# Designing a minibinder against YaaA

The target is the peroxide stress protein YaaA from Microbacteriaceae, possibly a single domain of it. Its site spans two neighboring, partly helical stretches and a loop near the N-terminus.

The target sequence: MLLLLPPSETKRDGGNAASGPSLVDAPADGTALSWPQLDGVRAGVVDDLVALSADPAAAAAALKISARLAESELERNRSIRSAPRLAAVDRYTGVLFDALDAGSLGRDARAWLEGHVAVQSACFGLVGVGEGIPAYRLSAGSRLPGATLRQRWAAACRTILADHDGLVVDLRSKGYAALGPLPASAVVPDVVTREPNGTTRALGHFNKHGKGAFVRALAERLATSGDEPTTAAGLVAAAAAAGFELEVDGAVSRLVLPAP

The starting binder, 88 residues that meet the site with two helices: GEDEGLTEAELLVKAIADIGRRLPWHRAEFEEDLRKLAEEARRNPGNIDKHIRKLEEMVREYRRVVELMVEFQLRNFREKLRRARARR

The predicted pose of the binder on its target:
Amino acid sequence: MLLLLPPSETKRDGGNAASGPSLVDAPADGTALSWPQLDGVRAGVVDDLVALSADPAAAAAALKISARLAESELERNRSIRSAPRLAAVDRYTGVLFDALDAGSLGRDARAWLEGHVAVQSACFGLVGVGEGIPAYRLSAGSRLPGATLRQRWAAACRTILADHDGLVVDLRSKGYAALGPLPASAVVPDVVTREPNGTTRALGHFNKHGKGAFVRALAERLATSGDEPTTAAGLVAAAAAAGFELEVDGAVSRLVLPAP
Amino acid sequence: GEDEGLTEAELLVKAIADIGRRLPWHRAEFEEDLRKLAEEARRNPGNIDKHIRKLEEMVREYRRVVELMVEFQLRNFREKLRRARARR
Repeated sequence: MLLLLPPSETKRDGGNAASGPSLVDAPADGTALSWPQLDGVRAGVVDDLVALSADPAAAAAALKISARLAESELERNRSIRSAPRLAAVDRYTGVLFDALDAGSLGRDARAWLEGHVAVQSACFGLVGVGEGIPAYRLSAGSRLPGATLRQRWAAACRTILADHDGLVVDLRSKGYAALGPLPASAVVPDVVTREPNGTTRALGHFNKHGKGAFVRALAERLATSGDEPTTAAGLVAAAAAAGFELEVDGAVSRLVLPAP
Repeated sequence: GEDEGLTEAELLVKAIADIGRRLPWHRAEFEEDLRKLAEEARRNPGNIDKHIRKLEEMVREYRRVVELMVEFQLRNFREKLRRARARR
């Protein structure tokens, strides 16, 4: 089973030696990231992001960042090859990753997470959550010169996801999902909240919190049980055992968050 | 673990610091969503009632998510406190 997460706009600073050497110090044949067939696209995106970030006015417009953020974010981008790396799940911040709270997971749940969860990065493509990345600023909606991020990522990521041996569960936002199109067999739950009146609706930030909490609960439950869901029905059962209501009805699926 | 040997007060101070580190990240995510809504409103100025409803929804979500983050940090603190007291 492979779960797909979106990245965050904000990132933690720093890194550690356990996450690998800087991209400058890495072996010539790659980043040591999963899916080394993506390394050519990764290199091209990094090259274009570094070049863009040398022109502050063009970069601020293309990256859609405020003037307040521009100086620090562009320096991150310009330094991307020499910057320290940190595991993706510890690099990303914000609502989803706070609810996931990977730093507080026990060893077995952390190992499960690293074996079953990947992030769709605009900069690096598909990255296992335990794999080291530098800090950067680039989103699915950003416009690099030349080919779009969708044009750069979609075909290679689609092949990887279609070739995955097992269930694929997509928790990415629409913009990031477009960078890695899914096989028809993938579970793509709409994340909804049950209101006090019994109706359900989608909520933006609360949906992100729910995604993080769901992935955490699965990691803790499945690391203990050793179960490996291979079907939608198996996933529904695993979600229920972890305290989450997942509904799958043909091509439609919903992750129902408990009322606040 | 890493909290072993901390006093009860040190555990609380650490929990407060954890909350404090997370608040700027939640605010930054909310500010980014506000920027996107402002951009959408400029592109589609005739849809004012829809934009107002989206803004109201975003404010309610932000409040609830911050509450949940604090509740999570408090539950983690209470668990650490329980373990520390059981070791006495």

All structures and binding effects here are computed, not measured, and may be mistaken.

## Around the target's His205

What happens with threonine in place of Arg22, isoleucine in place of Phe30, methionine in place of Glu31 and proline in place of Glu61? The candidate is predicted to diminish binding, and the starting design remains the running best. No reliable pose emerges. Arg22 had paired with the target's Asp98 and Asp101, and Glu61 had hydrogen-bonded to its Gly204 and His205 backbone. Proline may also distort helix 2, but no change is isolated.

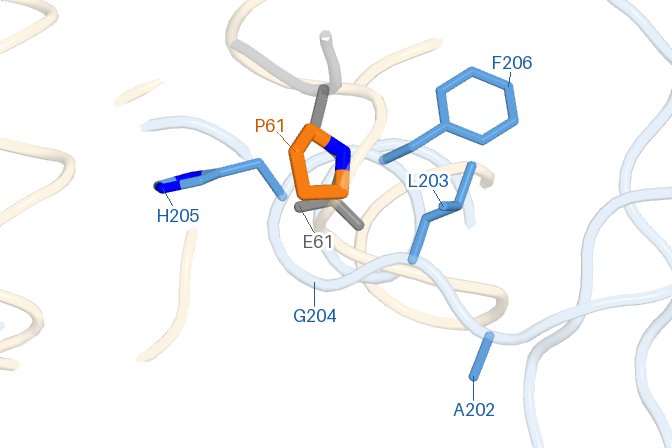
Proline in place of Glu61, laid onto the earlier pose beside target residues Ala202 to Phe206, with the old side chain gray, the new orange and the target's residues blue. Each close-up shows one of several predicted models, with close polar atoms joined by dashes; the text counts only contacts that most of the models share.

What about glutamate in place of Asp33, on helix 1? It comes out far ahead in the prediction and becomes the running best. The longer acid gives up a hydrogen bond to the target's His205, and Glu31 loses a salt bridge, while Glu61 gains a bond to the target's Phe206 backbone. These contacts hardly explain so large a gain.

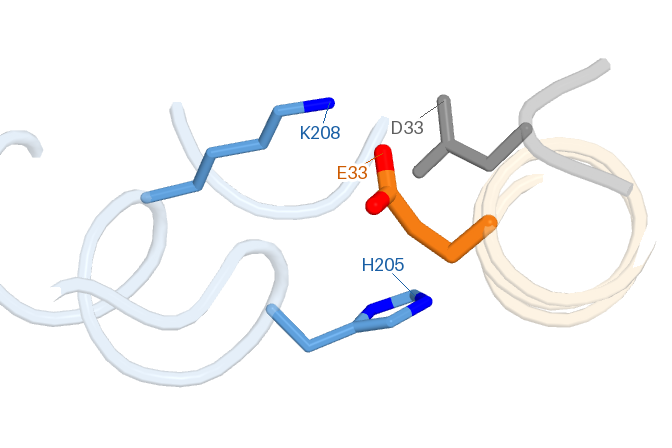
Glutamate in place of Asp33, with the target's His205 and Lys208.

## The Asp101 edge and the Val95 backbone

How does arginine in place of Phe72, on helix 2, fare? It is strongly disfavored by the calculation. Phenylalanine rested against the target's Asp101 and Arg216. Arginine bonds to the target's Ala99 backbone but brings positive charge near Arg216, and the binder's Arg22 loses its salt bridge to Asp98. Repulsion without a compensating salt bridge may be the cost.

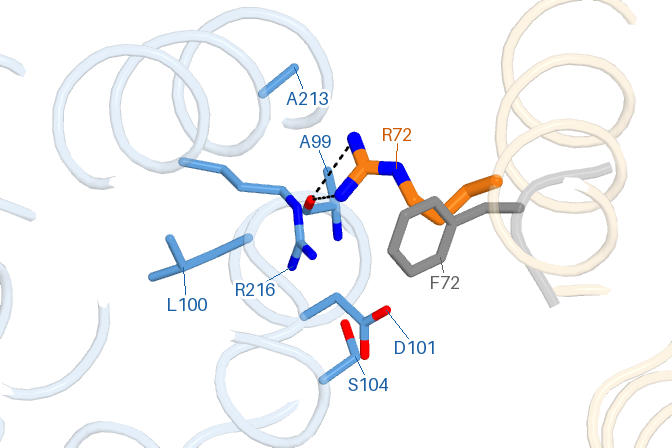
Arginine in place of Phe72, with the target's Ala99, Asp101 and Arg216.

And serine in place of Glu29, with tyrosine in place of Phe30? The pair is expected to reduce affinity sharply, and the binder has no dependable placement. Glu29 had bonded to the target's Val95 backbone and paired with Lys208, whereas Phe30 only grazed His205. Short, uncharged serine is the likelier culprit, though unproven.

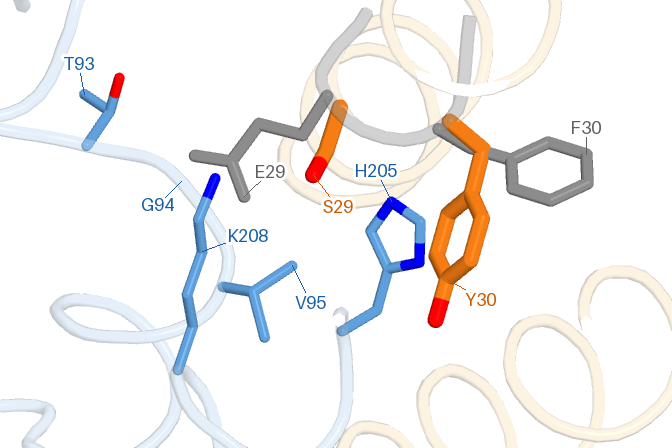
Serine in place of Glu29 and tyrosine in place of Phe30, with the target's Val95, His205 and Lys208.

What of aspartate in place of Glu29, with asparagine in place of Val65? This candidate falls far behind in the prediction, again with an uncertain pose. Aspartate keeps the charge but shortens the reach. Asparagine puts a polar amide where valine nestled among the target's Val95, His205, Phe206 and His209. Either could be responsible.

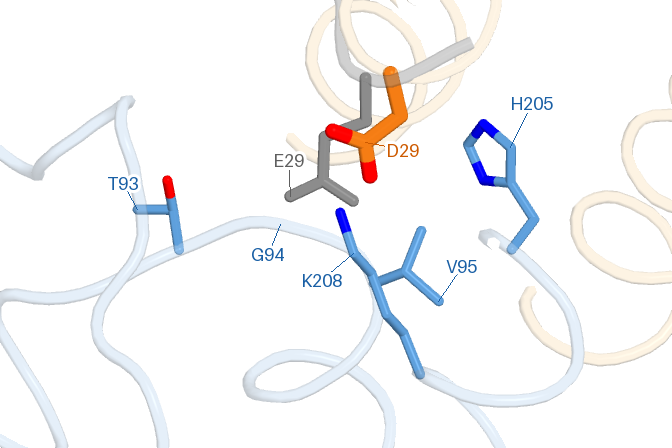
Aspartate in place of Glu29, laid onto the earlier pose near the target's Val95 and Lys208.

What follows from valine in place of Ile19, arginine in place of Gln73 and glutamine in place of Asn76? The trio is predicted to boost binding and becomes the running best. Position 19 stays off the interface. Arg73, where glutamine had no lasting contact, pairs with the target's Asp101 and bonds to its Asp98 backbone. Gln76 outreaches asparagine to bond with Asp101 and Ser104. Together they plausibly suit this acidic edge.

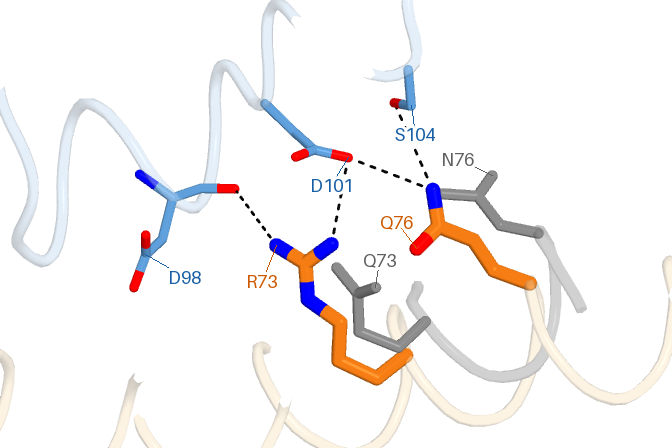
Glutamine in place of Asn76 and arginine in place of Gln73, with the target's Asp98, Asp101 and Ser104.

## The flanks of the site

Suppose we put arginine in place of Trp25, glutamate in place of Phe30, tryptophan in place of Tyr62 and leucine in place of Arg64? The calculation heavily disfavors them. Trp25 had lain against the target's Thr10, Arg12 and Thr93. Arginine keeps only Thr93 and faces Arg12's like charge, a plausible penalty. Positions 30, 62 and 64 keep similar contacts, but the binder's Gln76 loses both hydrogen bonds.

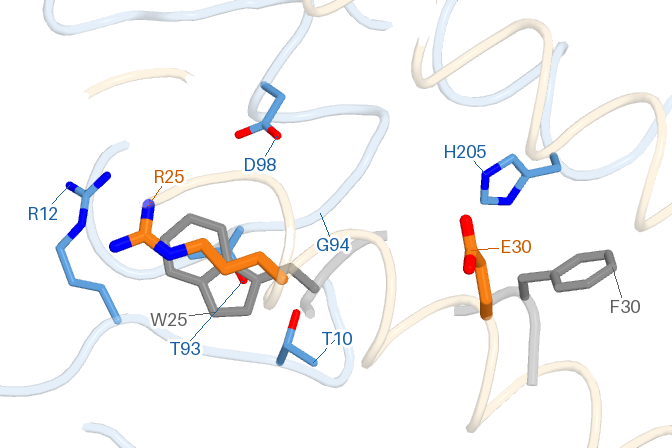
Arginine in place of Trp25 and glutamate in place of Phe30, with the target's Thr10, Arg12, Thr93 and His205.

How about aspartate in place of Glu33, with arginine in place of Phe72? The pair comes out ahead in the prediction and is the new running best. Asp33 recovers its bond to the target's His205. Arg72, still near the target's Arg216, now forms a salt bridge with Asp101, which may offset the repulsion. Both residues fared worse in earlier comparisons, so their value seems to depend on their neighbors.

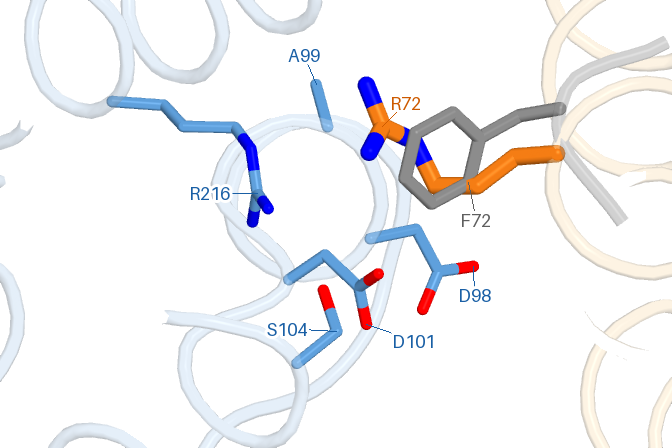
Arginine in place of Phe72, with the target's Asp98, Asp101 and Arg216.

What comes of arginine in place of Glu29, methionine in place of Glu57, histidine in place of Tyr62 and valine in place of Leu68? They are expected to reduce affinity greatly, and no convincing pose is found. The acids that paired with the target's Lys208 and Arg201 are gone, and smaller residues replace those touching its His205, Phe206 and His209. Reversing the charge beside Lys208 is one suspect among four.

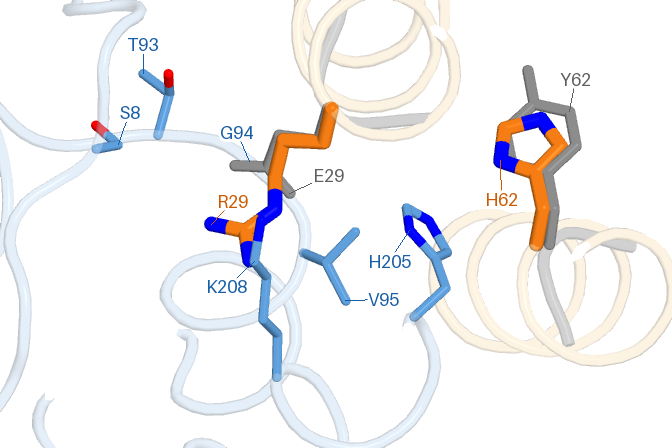
Arginine in place of Glu29 and histidine in place of Tyr62, laid onto the earlier pose near the target's Val95, His205 and Lys208.

And glutamate in place of Ala28, alone? It is predicted to diminish binding substantially. Alanine just brushed the target's Thr10, while glutamate presses against Thr10 and the target's Leu69. The binder's Trp25 loses contact with Thr10 and Arg12, suggesting that the added bulk displaces it.

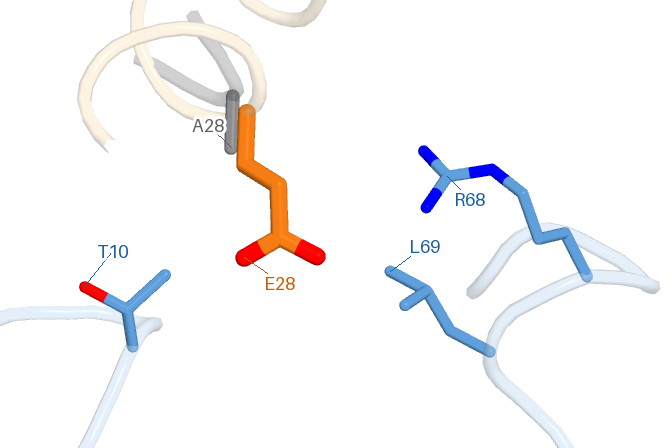
Glutamate in place of Ala28, with the target's Thr10, Arg68 and Leu69.

## The central face and the stretch from Arg201

How do lysine in place of Pro24, glutamine in place of His26, and alanine in place of both Leu55 and Val65 perform? They are favored by the calculation and carried forward as the running best. Gln26 preserves histidine's contacts with the target's Gly94, Val95 and Asp98. Ala65 still touches Val95 and Phe206, and Asp33 takes over the Lys208 salt bridge from Glu29. Positions 24 and 55 make no stable target contact. Removing proline might steady helix 1, but the credit cannot be divided.

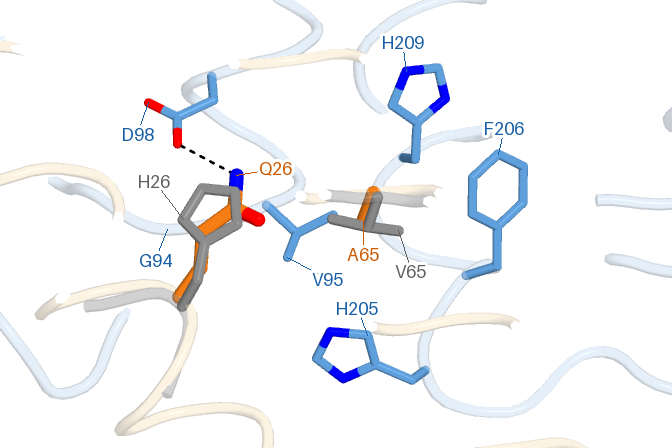
Glutamine in place of His26 and alanine in place of Val65, with the target's Val95, Asp98 and Phe206.

What about valine in place of Phe30, with aspartate in place of Glu57? Predicted binding is essentially unchanged, so the running best stands. Valine still touches the target's His205, and aspartate loses some packing but keeps the Arg201 salt bridge, which may be what matters there.

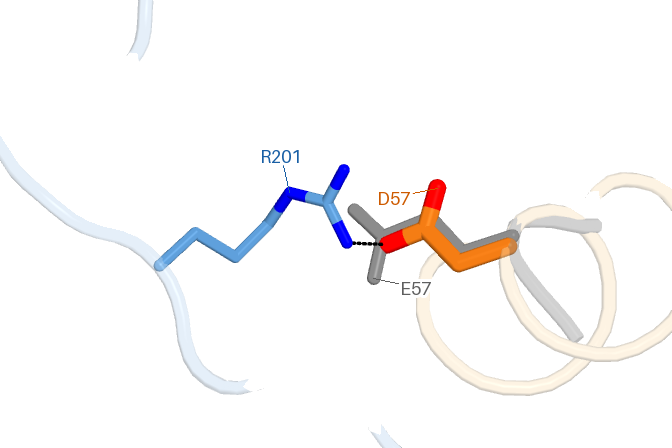
Aspartate in place of Glu57, with the target's Arg201.

What if we put aspartate in place of both Glu29 and Glu61, glutamate in place of Tyr62 and phenylalanine in place of Leu68? The candidate comes out behind in the prediction. Asp29 keeps the bond to the target's Val95, and Glu62 bonds to His205. However, Asp61 retains just one of three backbone bonds and loses the target's Arg201, while Phe68 loses Phe206. Those losses probably outweigh the gains.

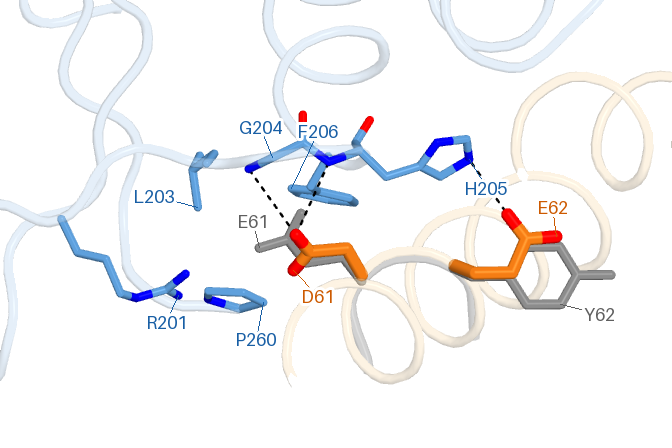
Aspartate in place of Glu61 and glutamate in place of Tyr62, with the target's Arg201, Gly204, His205 and Phe206.

And threonine in place of Glu61, with lysine in place of Arg73? The pair is expected to reduce affinity. Lysine maintains the salt bridge to the target's Asp101. Threonine merely touches Phe206, surrendering the Arg201 salt bridge and all three backbone bonds, so it is the more probable cause.

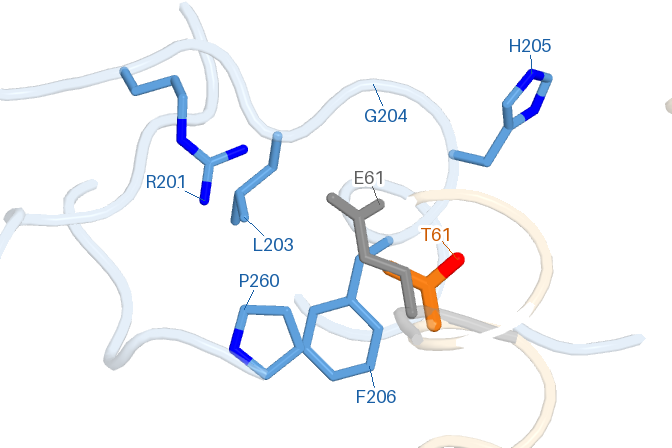
Threonine in place of Glu61, with the target's Arg201, Gly204, His205 and Phe206.

## What the target wants

The best design overall is the candidate that introduces Lys24, Gln26, Ala55 and Ala65. It comes out far ahead of the start in the prediction, with a confidently modelled interface.

Its sequence: GEDEGLTEAELLVKAIADVGRRLKWQRAEFEEDLRKLAEEARRNPGNIDKHIRKAEEMVREYRRAVELMVERRLRQFREKLRRARARR

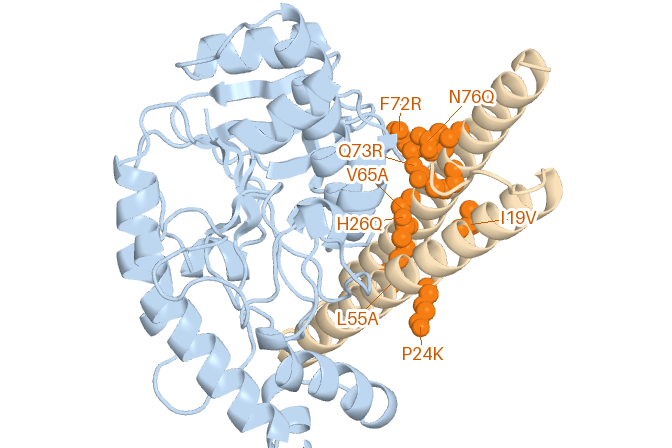
The final complex, with the target pale blue, the binder pale orange and side chains that differ from the start as orange spheres.

The predictions favor acids facing the target's basic residues and exposed backbone. Glu61 reaches both Arg201 and the Gly204 to Phe206 backbone, and Glu29 bonds to the Val95 backbone. Every candidate replacing either falls behind, though always with other changes. Binder position 57 accepts either acid, while the better acid at 33 appears to depend on context.

At the target's Asp98 and Asp101, the calculation favors bases and hydrogen-bond donors: Arg22, Gln26, Arg73, Gln76 and, when it can pair with Asp101, Arg72. For packing, it favors the binder's broad Trp25 against the target's Thr10 and Arg12, with small, nonpolar Ala65 and Leu68 against Phe206.

The predictions argue against a bulky acid at binder position 28 and, less certainly, against positive charge at 25 or 29, a polar residue at 65, and anything shorter than glutamate at 61.